# Designing a nanobody against a Serratia RHS protein

The target is an RHS repeat-associated core domain-containing protein from Serratia.

Target sequence: MGCYLTPDPIGLAGGENPYAYVKNPLAWIDPLGLVPCPFKFSNNFETKLKKHAQDIYETSRKLGVPVAKGDKEGMKNFILSIVNDGSNLANPKFPWNTIESTSAYVKGKAVVLVNNSTNEILTFLHKDRISSFLQEAIK

Starting nanobody, numbered sequentially along the chain: QVQLQESGGGLVQAGGSLRLSCAASGSIADVNYAGWYRQAPGKQREFVAISVGRSTLYAGSVKGRFTISRDNAKNTVYLQMNSLEPEDTAVYYCNVEYDEEEYWGQGTQVTVSA

Backbone model:
Amino acid sequence: MGCYLTPDPIGLAGGENPYAYVKNPLAWIDPLGLVPCPFKFSNNFETKLKKHAQDIYETSRKLGVPVAKGDKEGMKNFILSIVNDGSNLANPKFPWNTIESTSAYVKGKAVVLVNNSTNEILTFLHKDRISSFLQEAIK
Amino acid sequence: QVQLQESGGGLVQAGGSLRLSCAASGSIADVNYAGWYRQAPGKQREFVAISVGRSTLYAGSVKGRFTISRDNAKNTVYLQMNSLEPEDTAVYYCNVEYDEEEYWGQGTQVTVSA
Repeated sequence: MGCYLTPDPIGLAGGENPYAYVKNPLAWIDPLGLVPCPFKFSNNFETKLKKHAQDIYETSRKLGVPVAKGDKEGMKNFILSIVNDGSNLANPKFPWNTIESTSAYVKGKAVVLVNNSTNEILTFLHKDRISSFLQEAIK
Repeated sequence: QVQLQESGGGLVQAGGSLRLSCAASGSIADVNYAGWYRQAPGKQREFVAISVGRSTLYAGSVKGRFTISRDNAKNTVYLQMNSLEPEDTAVYYCNVEYDEEEYWGQGTQVTVSA
């Protein structure tokens, strides 16, 4: 792949991860002249959008960037705006479900989980309605 | 929906062992995680142990003494508690996350006498 995957794309953290203190690691890091891999939605992500539509409307409205009802492209763009801003990265690596390396992005009450191995967006969650494990992971 | 039922609690003397079980009404092979929390009287519920993917995580106060495990064939999550101390006295709750929703059991009392 001609891009690098976040949050530890090339093992530059040898014995230590140099990106642990960078609020926007995608914007601050270009160790090999590579660009970060684009985030993508799985083929069936529309089901997740429908399941979480009310959470998307609520969280986007509270952030002052409301997504119109039924606007699937707007919902995707809202999610992308969160993950493309590395300052929203709350946890660069934790296990979730069967995925060994998941990252969590948080803006306001919006929580977006990403598979670091593929840069696929896994789900959208409302911060006040996530499990106890996820609450701990995004502290 | 997943229903959880804990068992195996009881009264034990300090230094003793107990094995807690958490039977699930459905397959636990598909859960996002399975875990144990505990709540002592007058205190907030606190994390004890979590099994997520191939990883296990423990609270510092129980690490090395407690072991979480699963038996997917029996749809059961276990907590082996060794070298119990009076400070381990609490109601122990099993929980799982399934289909992005968290489910809790009713709890089982563990009492460790000095």

The structures and binding effects here are computed predictions, not measurements.

## Step 1: Ile50Asn and Val52Thr

If we introduce Ile50Asn and Val52Thr in the nanobody's CDR2, does binding go down?

Prediction: Yes, sharply. In the starting design, both residues rest against the target's Phe133, and Val52 also meets its Pro95 and Trp96. The variant yields no reliable binding pose. Polar groups probably suit this greasy patch poorly, though we can't separate the two mutations. The starting design remains our baseline.

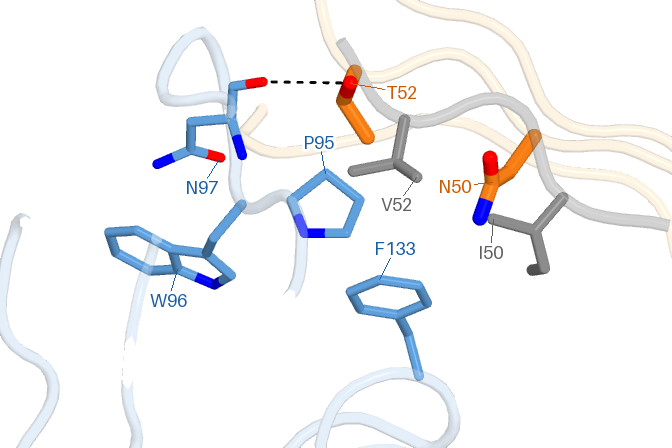
Ile50Asn and Val52Thr near target Pro95, Trp96 and Phe133, with old side chains in gray, new ones in orange and target residues in blue. In every panel, a dashed line is a polar contact in that particular model; a bond that most other predictions lack is treated as absent in the text.

## Step 2: Asn32Thr

Is Asn32Thr, in CDR1, an improvement over the baseline?

Prediction: No, it's a setback. Threonine still touches the target's Trp96 and Asn97, but loses asparagine's hydrogen bond to Asn97. The backbone bond from nanobody Gly53 to that residue goes too, suggesting that the longer amide helps seat this target loop.

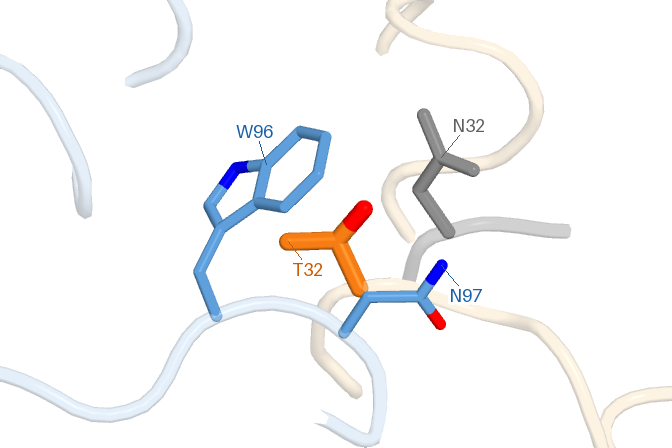
Asn32Thr beside target Trp96 and Asn97.

## Step 3: Glu102Asn

Is Glu102Asn, in CDR3, positive, negative or neutral for affinity?

Prediction: Strongly negative, most likely. Glu102 lies against the target's Ser131 and Ser132, hydrogen bonding to both the backbone and side chain of Ser132. With asparagine, the complex can't be placed with confidence. The shorter, uncharged side chain may be unable to maintain that anchor.

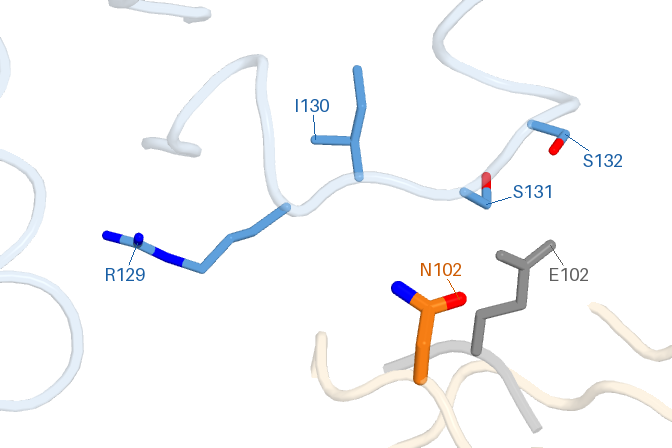
Glu102Asn near target Ser131 and Ser132.

## Step 4: Gly53Ser

Does binding drop with Gly53Ser in CDR2?

Prediction: No, it goes up. Serine keeps glycine's backbone hydrogen bond to the target's Asn97. It also nestles against target Thr98, bonds to that residue's backbone, and adds a hydrogen bond to target Glu100. A small hydroxyl seems well placed to reach these polar partners. Ser53 joins the baseline.

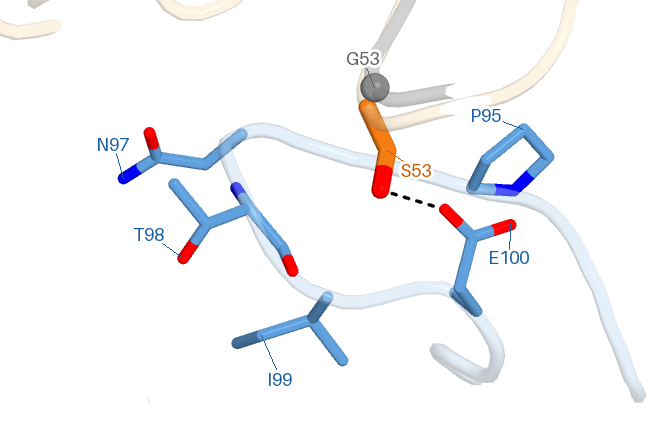
Gly53Ser alongside target Asn97, Thr98 and Glu100.

## Step 5: Glu97Asp

Does Glu97Asp, in CDR3, improve on the baseline?

Prediction: Yes, by a wide margin. Aspartate retains glutamate's hydrogen bond to the target's Ser131 and gains contact with its Trp96. Nanobody Tyr33 now touches Trp96 too, and Asp30 picks up a backbone hydrogen bond with target Asn97, although a couple of other contacts lapse. Trimming one methylene may let the surfaces settle closer while preserving the charge. We carry Asp97 forward.

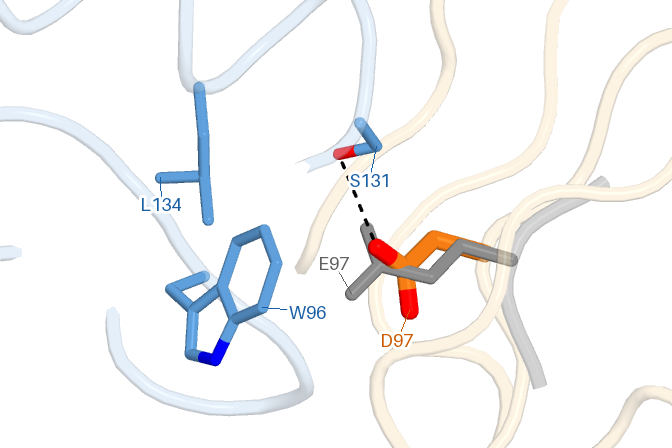
Glu97Asp near target Trp96 and Ser131.

## Step 6: Ile50Val and Glu100Asp

How do Ile50Val in CDR2 and Glu100Asp in CDR3 rate for affinity?

Prediction: Positive, most likely. Valine preserves the hydrophobic contact with target Phe133. Asp100 gives up glutamate's salt bridge to target Lys51, but keeps the one to Lys48, the hydrogen bonds to His52 and Thr123, and the contact with Leu125. It also sits snugly against His52.

Nanobody Asp99 gains a salt bridge to Lys48, and Tyr33 bonds to the target's Ser132 backbone. Both mutations shorten a side chain without changing its character, and neither can take sole credit. Both enter the baseline.

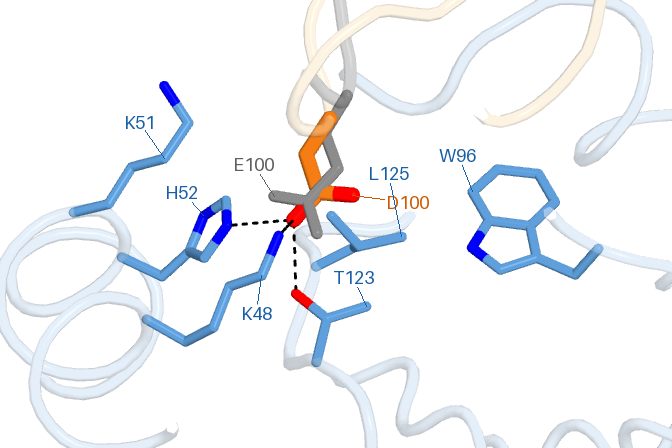
Glu100Asp among target Lys48, Lys51, His52, Thr123 and Leu125.

## Step 7: Arg54Gly and Asp97Glu

If we combine Arg54Gly in CDR2 with Asp97Glu in CDR3, does binding fall?

Prediction: Yes, steeply. Arg54 touches target Glu100 and forms a backbone hydrogen bond with it, whereas glycine makes no lasting contact. Glu97 still meets the target's Trp96 but loses Ser131, and nanobody Asn32 loses its bonds to target Asn97. Step 5 suggests the longer acid is partly responsible, while glycine's share is unclear. The baseline stays as it is.

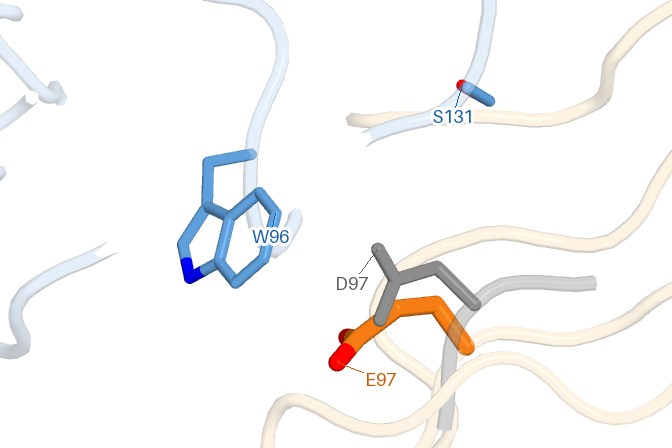
Asp97Glu beside target Trp96 and Ser131.

## Step 8: Ser53Tyr

Is the Ser53Tyr variant better than the baseline?

Prediction: No, it's worse. Tyrosine spreads across the target's Thr98, Ile99 and Glu100 and keeps the backbone bond to Asn97, but drops serine's hydrogen bonds to Thr98 and Glu100. Nanobody Arg54 and Ser55 also let go of target Glu100. The added surface apparently can't replace that polar network.

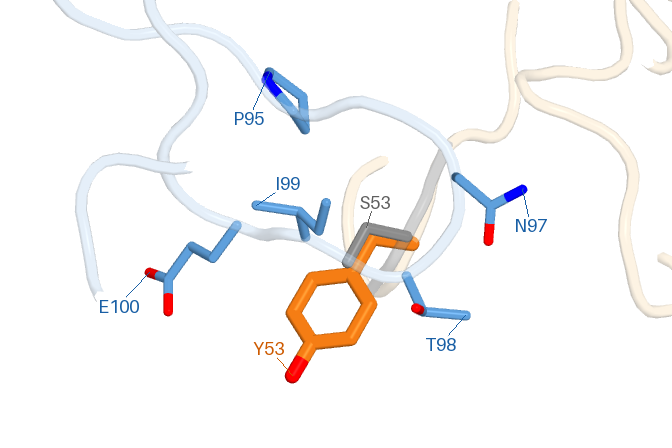
Ser53Tyr along target Asn97, Thr98, Ile99 and Glu100.

## Step 9: Asp30Ser and Asn32Gly

Are Asp30Ser and Asn32Gly, both in CDR1, positive, negative or neutral for affinity?

Prediction: Probably very negative. Ser30 only grazes target Asn97, where Asp30 made a backbone hydrogen bond. Gly32 retains a backbone bond to Asn97, but loses asparagine's other bonds to target Trp96 and Asn97. Nanobody Tyr33 also sheds its hydrogen bonds to target residues 131–133. The pair may loosen the whole loop, particularly given glycine's flexibility.

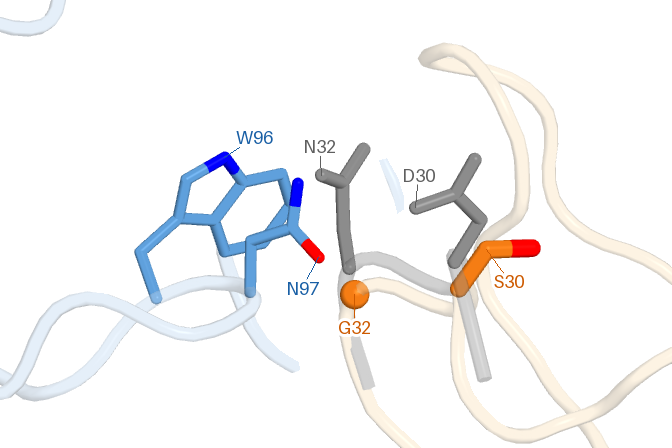
Asp30Ser and Asn32Gly near target Trp96 and Asn97.

## Step 10: Asp100His

Does Asp100His in CDR3 weaken binding?

Prediction: Yes, greatly. The nanobody shifts on the target, and histidine touches Asn44 instead of engaging Lys48, His52, Thr123 and Leu125. Nanobody Asn32 loses its hold on target Asn97 as well. Both aspartate and glutamate form salt bridges here, so negative charge probably helps fix the pose.

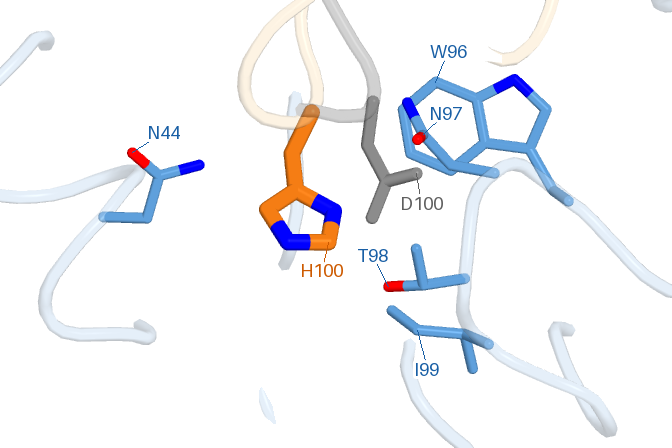
Asp100His near target Asn44 and Trp96, with the old nanobody overlaid on the new pose.

## Step 11: Ser53Leu

Does Ser53Leu beat the baseline?

Prediction: No, it falls far behind. Leucine touches target Thr98 but makes none of serine's hydrogen bonds, not even the backbone bond to Asn97. Nanobody Arg54 also parts from target Glu100. A branched hydrocarbon offers these polar groups no partner and may push the loops apart.

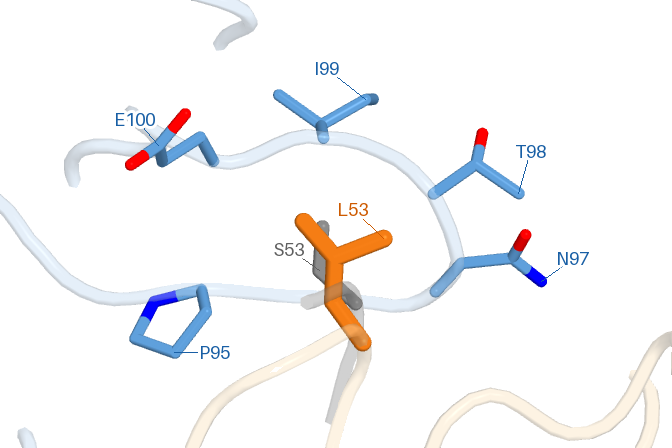
Ser53Leu near target Asn97, Thr98 and Glu100.

## Step 12: Asp97Phe

How should we rate Asp97Phe, in CDR3, for affinity?

Prediction: Heavily negative, most likely. Phenylalanine still contacts the target's Trp96 and Ser131, but its ring can't hydrogen bond to the serine. Nanobody Asn32 and Tyr33 lose hydrogen bonds too. Despite the aromatic neighbor, this spot seems to favor a compact polar group.

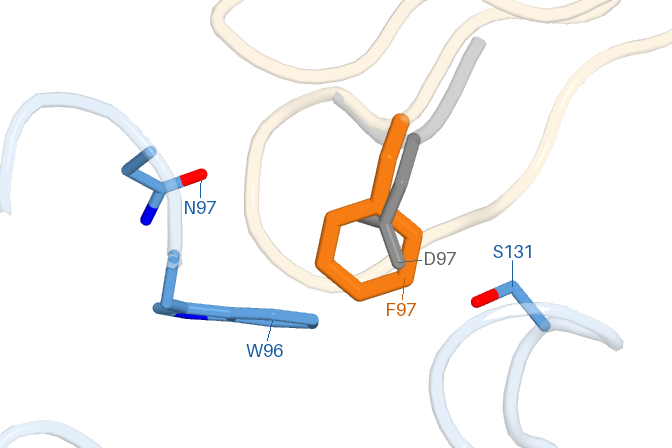
Asp97Phe beside target Trp96 and Ser131.

## Step 13: Glu102Tyr

If we introduce Glu102Tyr in CDR3, does binding go down?

Prediction: Yes, a long way. Tyrosine leans on the target's Ile130 and Ser131, abandoning glutamate's bonds to Ser132. Nanobody Tyr33 and framework Tyr37 lose interactions with Ser132 as well. Together with step 3, this suggests the site needs a carboxylate with glutamate's reach.

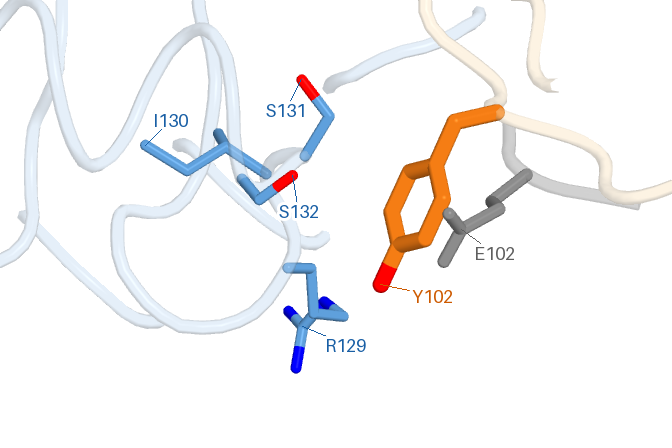
Glu102Tyr near target Ile130, Ser131 and Ser132.

## Step 14: Ser53Asn

Is Ser53Asn an improvement over the baseline?

Prediction: No, it loses ground. Asparagine keeps the backbone bond to target Asn97 and touches Thr98, but serine's bonds to Thr98 and Glu100 disappear. Nanobody Arg54 and Ser55 again lose target Glu100. Polarity alone seems insufficient, and serine's size and geometry probably matter too.

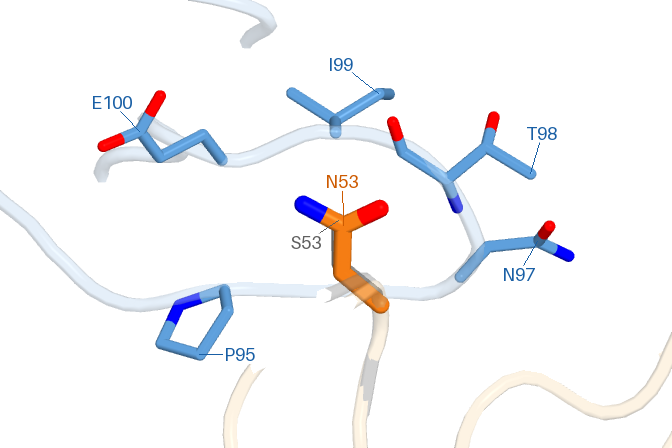
Ser53Asn alongside target Asn97, Thr98 and Glu100.

## Step 15: Tyr33Lys

Is Tyr33Lys, in CDR1, positive, negative or neutral for affinity?

Prediction: Strongly negative, most likely. Tyrosine contacts the target's Trp96, Ser131 and Phe133 while hydrogen bonding to Ser131 and the backbone of Ser132 and Phe133. Lysine keeps only the contacts with the two aromatic residues, and nanobody Asn32 loses its bonds to target Asn97. A flexible, charged chain seems a poor substitute for a rigid ring tipped with a hydroxyl.

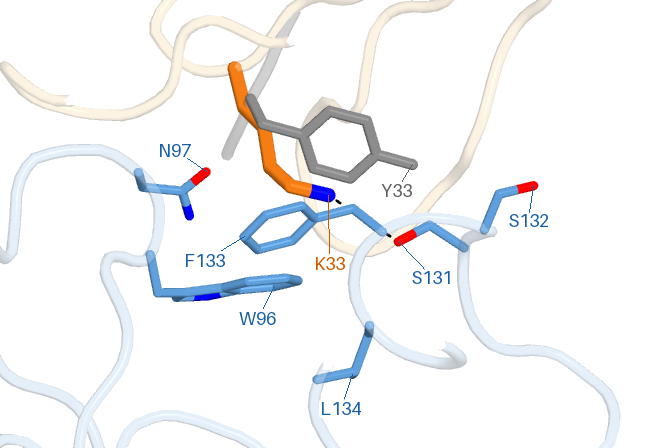
Tyr33Lys among target Trp96, Ser131, Ser132 and Phe133.

## What this target wants

The best design is the baseline from step 6, carrying Ile50Val, Gly53Ser, Glu97Asp and Glu100Asp. It is predicted to bind far better than the starting nanobody, with a confidently modelled interface.

Final sequence: QVQLQESGGGLVQAGGSLRLSCAASGSIADVNYAGWYRQAPGKQREFVAVSVSRSTLYAGSVKGRFTISRDNAKNTVYLQMNSLEPEDTAVYYCNVDYDDEEYWGQGTQVTVSA

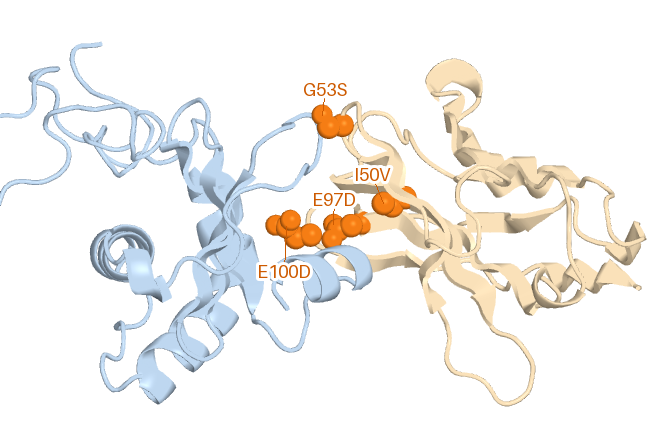
The final complex, with the target in pale blue, the nanobody in pale orange and side chains that differ from the start as orange spheres.

The predictions favor hydrophobic side chains at nanobody positions 50 and 52, facing the target's Pro95, Trp96 and Phe133, with Tyr33 linking that patch to Ser131 and Ser132. Along the target's loop from Asn97 to Glu100, they favor precisely placed hydrogen bonds from nanobody Asn32 and Ser53.

In CDR3, they favor acids of the appropriate length: Asp97 for target Ser131, Glu102 for Ser132, and an acid at 100 for Lys48, His52 and Thr123. Nanobody Asp99 and Glu101 add salt bridges to the target's Lys48 and Lys51.

On the nanobody, the predictions argue against making positions 50 and 52 both polar, enlarging Ser53, replacing Asn32 or Tyr33, or removing the acids at 97, 100 and 102.